# Antibody substitutions against a Pseudomonas immunity protein 63 domain

This site posed a mixed chemical problem. Aromatic and aliphatic side chains lay on its helices among both acidic and basic groups, so a binder had to cover nonpolar surface without stranding a charge. The target was an immunity protein 63 domain-containing protein from Pseudomonas, and the binder an antibody Fv.

Target sequence: MEINSGEFDYVCSERGFEIYRRRTASLDELLYWIISSVAFKLASDYELANRIFGVDSRRLIFSKYISILGQVNEEWEKKASDEVKLILINAPYSDA

Starting design: VH: EVQLQQSGAELVKPGASVKLSCTASGFTITFNYMHWVKQRPEQGLEWIGRIIPRFGTTRYDPKFQGKATITADTSSNSAYLQVSSLTSEDTAVYYCARSKPGGYALDYWGQGTSVTVSS VL: DIQMTQTTSSLSASLGDRVTISCRASQDVDIALNWYQQKPDGTVKLLIYYAKKLQSGVPSRFSGSGSGTDYSLTISNLEQEDVATYFCQQGYSQLLTFGGGTKLEIK

The predicted pose of the binder on its target:
Amino acid sequence: MEINSGEFDYVCSERGFEIYRRRTASLDELLYWIISSVAFKLASDYELANRIFGVDSRRLIFSKYISILGQVNEEWEKKASDEVKLILINAPYSDA
Amino acid sequence: EVQLQQSGAELVKPGASVKLSCTASGFTITFNYMHWVKQRPEQGLEWIGRIIPRFGTTRYDPKFQGKATITADTSSNSAYLQVSSLTSEDTAVYYCARSKPGGYALDYWGQGTSVTVSS
Amino acid sequence: DIQMTQTTSSLSASLGDRVTISCRASQDVDIALNWYQQKPDGTVKLLIYYAKKLQSGVPSRFSGSGSGTDYSLTISNLEQEDVATYFCQQGYSQLLTFGGGTKLEIK
């Protein structure tokens, strides 16, 4: 039976019956970390090419970053959105 | 209170390498840009490069490509600068500084670390 | 590579004077221009970002202006604590560059 995360689990099965299931947060977090670094680079490059005078660059970077991750994995989109929300609580957008 | 605390002064020999540290308090370096800036005696400021600690991604001024290596450790909330193959041209004060992602205003600076390369 | 030029390397002024420090970029930097103060003890602080926005905690006697390639920092009512070297820096490209600095002394 598939776990409901929208992600693949690390599973040991014998002859079609699951005998041991291990959901590894470290493997998922490792993949999230790797793919999110690519997404952030792409988002940063996008903002640089579309820079708007007087607008906090983080608006376009964070929006694009979250969007790119959402195209890969819905749960990663939410993780990225939550991380960005935490950052913005302590450092709100500031336009010129 | 945001602070960047740098490691102490270094006296090193030509040809050696040195690794400088910059530890942040009052914020998490993870999604910030951490920069390094060089200032030779009686000279201006030179940007070396920066790292995004969350991703480990770097960008360097071409003058420092291969000379400088910037790393970070998010678990210790610290950034590092390694300068290799030291010569007298590397005698300088080295500053770490922070900027917001996508922003390149260096809004907080460390106190600087003096590196002296002597024979 | 964007070159930043501060043609005045040093200047002297009197307490209470109004001083203007100029900075020119080799290309349009679209107000992505920042100003820094380096005190004689080596302490560096951001004064102005986006050409004219005052950093938190910076006295209002500091102001910035300009656009395109030409930018200025103005210090009104000079005080003794304003003895420092002032640097401009462009944040338009991913390769940051600084002006050569302008050393301010009070006679």

All structures and binding changes came from a computational model, and none was measured. Numbering is sequential along each chain. Binder residues are marked VH or VL, and the baseline means the best design up to that step.

## Step 1: VH Phe31Trp

VH Phe31, in CDR-H1, lay against target Phe40, Glu83 and Ile87. According to the prediction, Phe31Trp made the binder better at holding the target, and it became the baseline. The tryptophan kept those neighbours and also reached target Tyr65, so its larger ring probably covered this mostly nonpolar patch more fully.

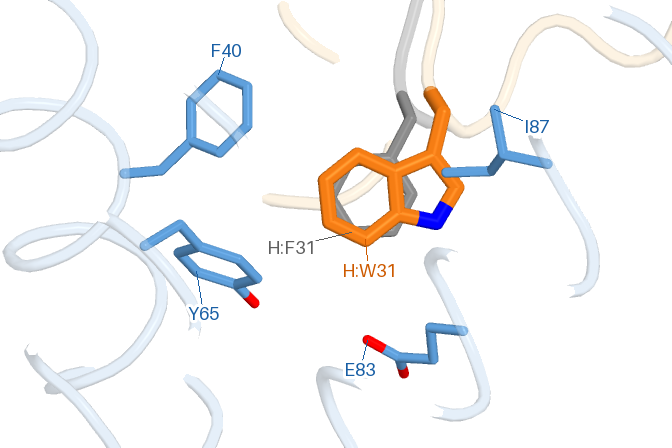
VH Phe31Trp is shown with target Phe40, Tyr65, Glu83 and Ile87, with the old side chain gray, the new one orange and the target blue. The close-ups each come from a single predicted structure, whose polar contacts are dashed; the text goes by what most predictions agree on, which may be fewer bonds.

## Step 2: VH Phe55Asp/Lys100Ile

VH Phe55, in CDR-H2, rested on target Ser36, Ser37, Phe40 and Tyr65. VH Lys100, in CDR-H3, formed a salt bridge with target Asp56 but also lay against the like-charged Arg58. For this pair, predicted binding was far lower, and the baseline stayed. The model could not place the binder reliably. A carboxylate was probably ill suited to an aromatic patch, though the lost salt bridge may also have mattered.

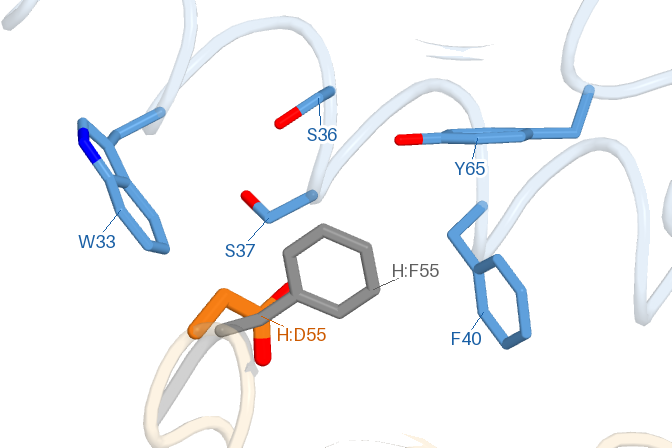
VH Phe55Asp is overlaid on the earlier pose near target Ser36, Ser37, Phe40 and Tyr65.

## Step 3: VH Trp31Leu/Arg54Leu/Phe55Leu

VH Trp31 and Phe55 both touched target Phe40 and Tyr65, while VH Arg54, in CDR-H2, paired with target Glu83. With the leucines in place, the target was predicted to be engaged far worse than by the baseline, which was kept. No dependable pose emerged. Leucine supplies neither a broad ring nor a charge, and any of these losses could have contributed.

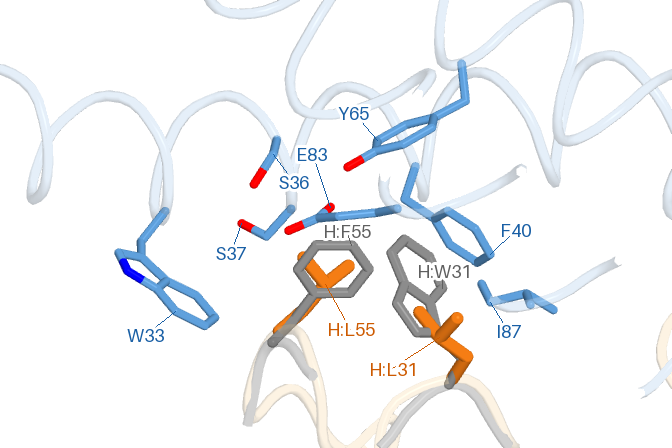
VH Trp31Leu/Phe55Leu is overlaid on the earlier pose near target Phe40, Tyr65, Glu83 and Ile87.

## Step 4: VH Tyr33Gly/Arg54Gln

VH Tyr33, in CDR-H1, contacted target Phe40, and VH Arg54 bridged to target Glu83. The model suggested that the pair left affinity far lower than before, and it was dropped. The binding position became uncertain, perhaps because glycine removed a ring while neutral glutamine could not replace an ion pair.

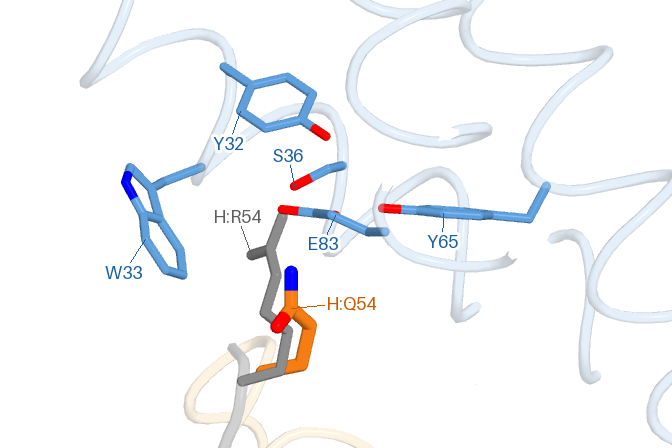
VH Arg54Gln is overlaid on the earlier pose near target Ser36, Tyr65 and Glu83.

## Step 5: VH Ile52Lys and VL Tyr92Asp

VH Ile52, in CDR-H2, sat against target Phe40, and VL Tyr92, in CDR-L3, grazed target Leu48 and Arg51. According to the prediction, these substitutions made the binder worse at holding the target, so neither was kept. The pose changed: the lysine paired with target Glu74 and Glu77, and the aspartate had no stable partner. A charge may have been unwelcome beside Phe40, and salt bridges elsewhere apparently did not compensate.

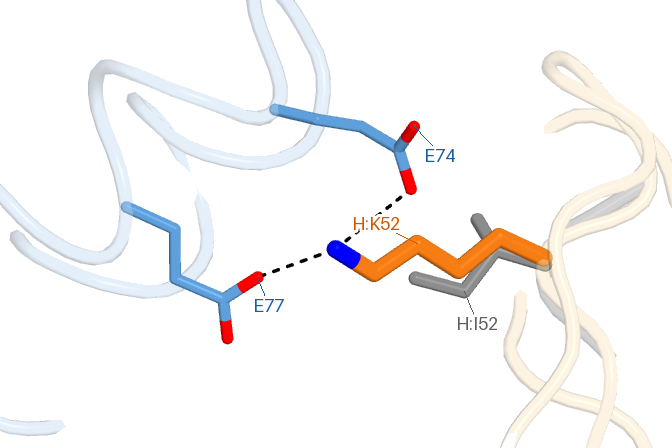
VH Ile52Lys is shown with target Glu74 and Glu77, with the old binder overlaid on the new pose.

## Step 6: VH Arg54Phe/Phe55Thr

VH Arg54 paired with target Glu83, next to VH Phe55 on the patch around target Phe40. For this pair, computed binding was far lower, and the baseline stood. The model settled on no clear arrangement. A ring one position earlier apparently could not make up for the loss of the original ring and the charge.

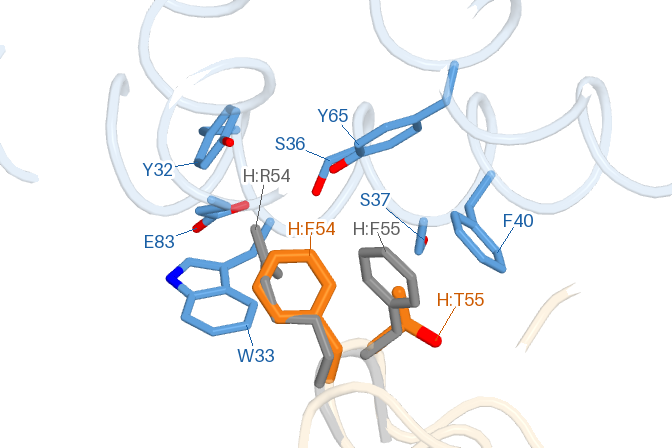
VH Arg54Phe/Phe55Thr is overlaid on the earlier pose near target Phe40, Tyr65 and Glu83.

## Step 7: VH Phe55Met/Gly102Ala/Gly103Asn

VH Phe55 covered target Phe40 and Tyr65. In CDR-H3, VH Gly102 lightly touched target Glu47, Arg51, Ser57 and Ile61, and VH Gly103 brushed Ser57. With these substitutions in place, modelled engagement was far worse than for the baseline, and they were discarded. The pose was unresolved. Methionine lacks a flat face, and side chains in place of the glycines may have crowded the loop.

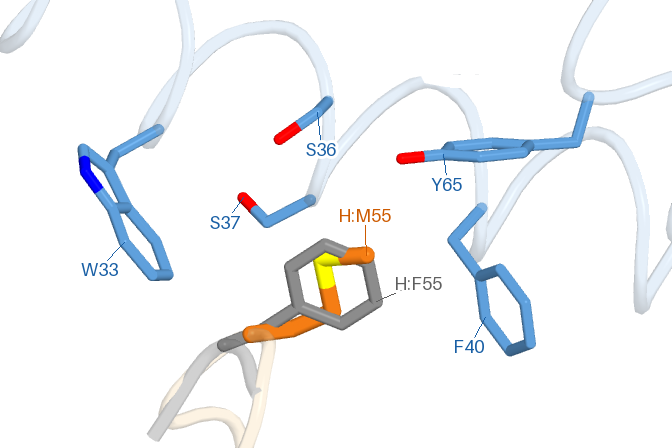
VH Phe55Met is overlaid on the earlier pose near target Ser36, Ser37, Phe40 and Tyr65.

## Step 8: VH Arg54Gly and VL Ile31Tyr

VH Arg54 bridged to target Glu83, and VL Ile31, in CDR-L1, leaned on target Phe53. The model suggested that the pair left affinity far below the baseline's, so it went no further. No placement was trustworthy. Losing the salt bridge was a plausible cause, as was the bulk of tyrosine beside Phe53.

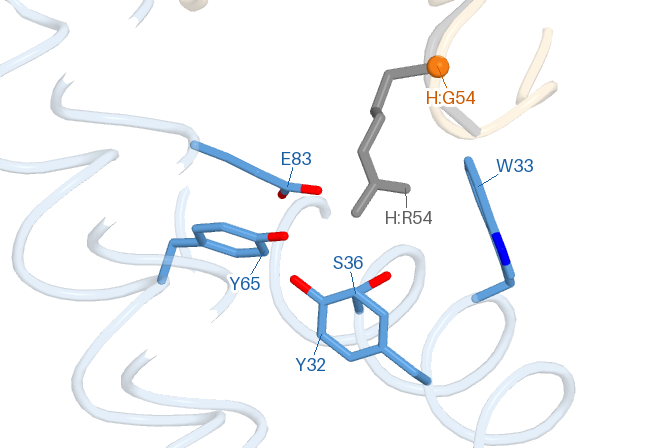
VH Arg54Gly is overlaid on the earlier pose near target Ser36, Tyr65 and Glu83.

## Step 9: VH Arg54Leu/Phe55Tyr

VH Arg54 supplied the charge opposite target Glu83, and VH Phe55 the ring beside target Ser36, Ser37, Phe40 and Tyr65. According to the prediction, the pair made the binder far worse at holding the target, and the baseline was unchanged. The pose was again uncertain although a ring remained. Either the missing charge or the added hydroxyl could have been responsible.

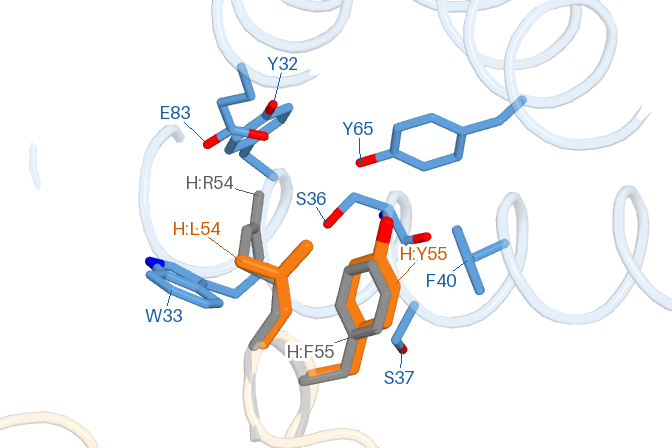
VH Arg54Leu/Phe55Tyr is overlaid on the earlier pose near target Phe40, Tyr65 and Glu83.

## Step 10: VH Trp31Val/Tyr33Arg/Gly102Pro

VH Trp31 and Tyr33 both contacted target Phe40, while VH Gly102 skimmed the region around target Ser57. For this combination, predicted binding was lower, and it was set aside. The binder took a different pose, with valine grazing target Gln71, arginine pairing with Glu77, and proline against Leu60, Ser63 and Lys64. Removing both rings while stiffening CDR-H3 probably undermined the original fit.

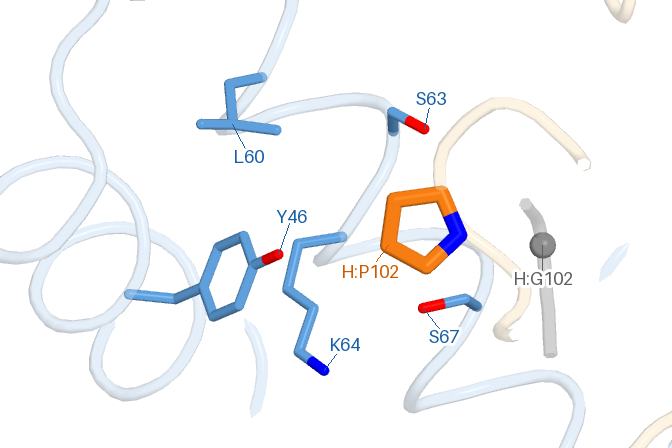
VH Gly102Pro is shown with target Leu60, Ser63 and Lys64, with the old binder overlaid on the new pose.

## Step 11: VH Phe55Thr

VH Phe55 lay across target Ser36, Ser37, Phe40 and Tyr65. With Phe55Thr alone in place, the target was predicted to be engaged far worse than by the baseline, which remained. The model found no reliable pose even with VH Arg54 intact. Small, polar threonine presumably could not cover the surface that the ring had buried.

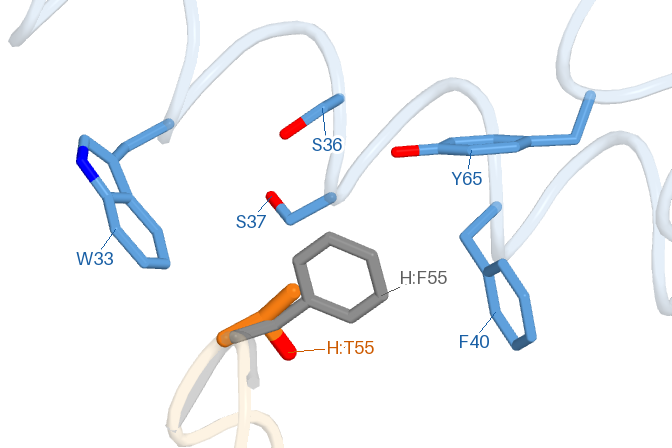
VH Phe55Thr is overlaid on the earlier pose near target Ser36, Ser37, Phe40 and Tyr65.

## Step 12: VH Tyr33Asp

VH Tyr33 rested against target Phe40. The model suggested that Tyr33Asp left affinity far lower than before, and it was not adopted. This substitution alone made the pose uncertain. Together with the glycine and arginine variants, it pointed to a need for uncharged bulk here, probably a ring.

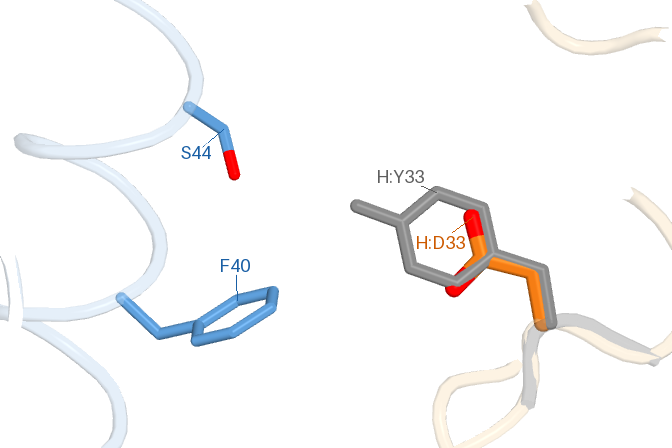
VH Tyr33Asp is overlaid on the earlier pose near target Phe40 and Ser44.

## Step 13: VH Phe55Ile and VL Asp30Phe/Tyr92Phe

VH Phe55 contacted the patch around target Phe40, VL Asp30 in CDR-L1 touched target Phe53, and VL Tyr92 brushed target Leu48 and Arg51. According to the prediction, these substitutions made the binder worse at holding the target, and the baseline was retained. No clear pose resulted. Branched isoleucine may have fitted poorly where a ring had been, but the VL effects could not be separated.

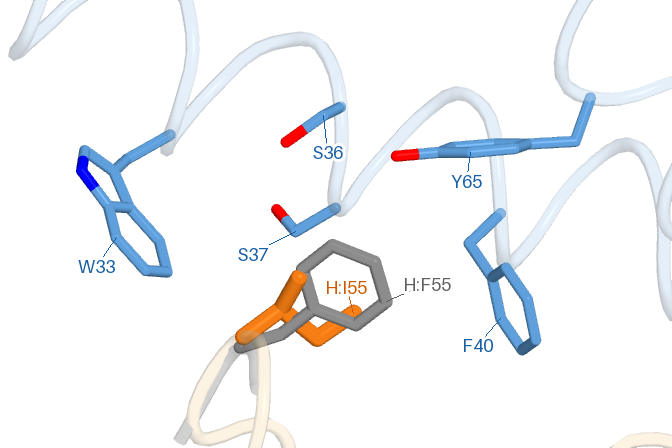
VH Phe55Ile is overlaid on the earlier pose near target Ser36, Ser37, Phe40 and Tyr65.

## Step 14: VH Thr57Leu/Lys100Leu and VL Gly91Asn

VH Thr57, in CDR-H2, had no steady partner. VH Lys100 lay between attraction to target Asp56 and repulsion from Arg58, and VL Gly91, in CDR-L3, just reached target Arg51. For this combination, predicted binding was higher, and it became the baseline.

VH Leu57 lay against target Lys41, VH Leu100 lightly touched target Arg58 and Ala91, and VL Asn91 made a backbone hydrogen bond with target Arg51. VL Lys53 lost its packing against target Ala96. The new contacts and relief of repulsion may have outweighed the lost salt bridge, though no substitution was isolated. The result also made Phe55Asp the likelier cause in step 2.

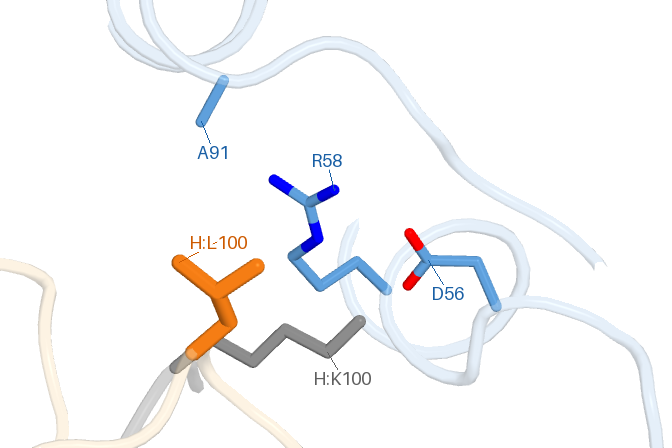
VH Lys100Leu is shown with target Asp56, Arg58 and Ala91.

## Step 15: VH Leu106Met and VL Asp30Glu

VH Leu106, in CDR-H3, made no lasting target contact, and VL Asp30 touched target Phe53. With both substitutions in place, modelled engagement was better than for the baseline, and both were carried forward.

The methionine still had no partner and the glutamate still touched Phe53, so their own contacts did not explain the gain. Elsewhere, VH Tyr104 gained a hydrogen bond to target Asp56 and VL Tyr50 met target Gly54, while VH Gly102 and VL Lys53 lost hydrogen bonds. The loops may have resettled.

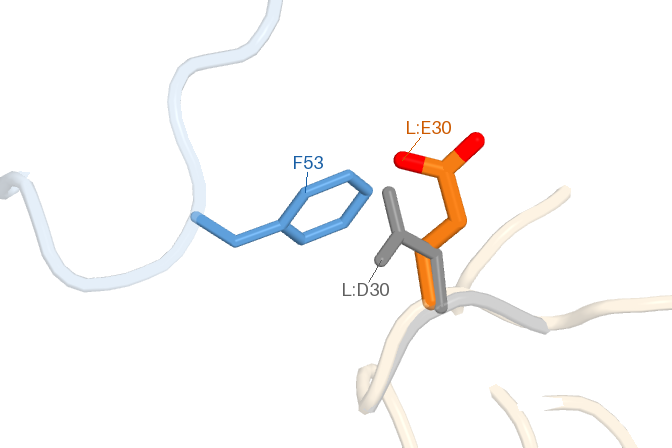
VL Asp30Glu is shown with target Phe53, with the old binder overlaid on the new pose.

## Step 16: VH Gly56Ala/Ser99Asp

VH Gly56, in CDR-H2, skimmed target Ile19 and Tyr20, while VH Ser99, in CDR-H3, had no consistent contact. The model suggested that the pair left affinity higher than before, making it the new baseline.

The alanine nestled against target Cys12 and Tyr20, and the aspartate found no steady partner. VH Phe55 gained a backbone hydrogen bond with target Ser37, while VH Arg54 and Gly103 lost backbone hydrogen bonds and VH Leu100 lost its packing on target Arg58. The methyl group may have filled a small gap, though an indirect effect of the aspartate remained possible.

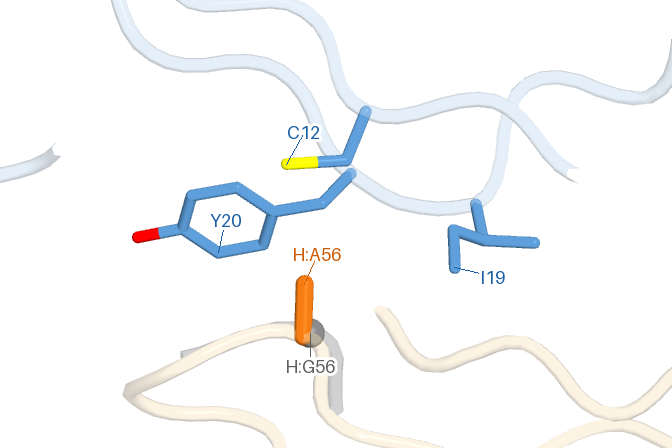
VH Gly56Ala is shown with target Cys12, Ile19 and Tyr20.

## The resulting design

The best design carried VH Phe31Trp/Gly56Ala/Thr57Leu/Ser99Asp/Lys100Leu/Leu106Met and VL Asp30Glu/Gly91Asn. Its predicted binding was far better than the starting design's, and its interface was modelled with confidence.

Final design: VH: EVQLQQSGAELVKPGASVKLSCTASGFTITWNYMHWVKQRPEQGLEWIGRIIPRFALTRYDPKFQGKATITADTSSNSAYLQVSSLTSEDTAVYYCARDLPGGYAMDYWGQGTSVTVSS VL: DIQMTQTTSSLSASLGDRVTISCRASQDVEIALNWYQQKPDGTVKLLIYYAKKLQSGVPSRFSGSGSGTDYSLTISNLEQEDVATYFCQQNYSQLLTFGGGTKLEIK

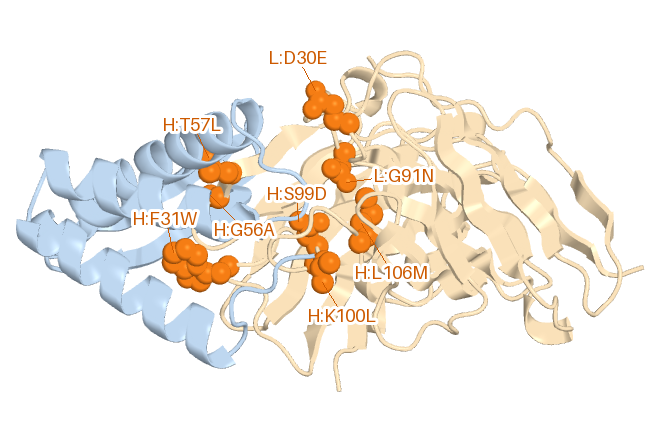
The final complex is shown with the target pale blue, the binder pale orange and the substituted side chains as orange spheres.

## What this target wanted from a binder

The predictions favored nonpolar cover over the target helices around Phe40. In the final model, VH Phe55, Ile52 and Leu57 met Phe40, while VH Trp31 lay on target Phe62, Glu83 and Ile87. Single substitutions supported tryptophan over phenylalanine at VH 31 and keeping the rings at VH 33 and 55, although Tyr33 was not among the final contacts. Every variant lacking VH Arg54, the partner of target Glu83, fared far worse, but each also carried other substitutions.

Around this core, the favored combinations put a small side chain at VH 56, leucine at VH 100 and asparagine at VL 91, and kept the CDR-H3 glycines. VL Glu30, Ala32 and Tyr92 covered target Phe53, and VH framework residues met target Glu14, Arg15, Phe17 and Ile19. The predictions argued against shrinking the aromatic core, placing charges beside target Phe40, or trading that patch for salt bridges in another pose.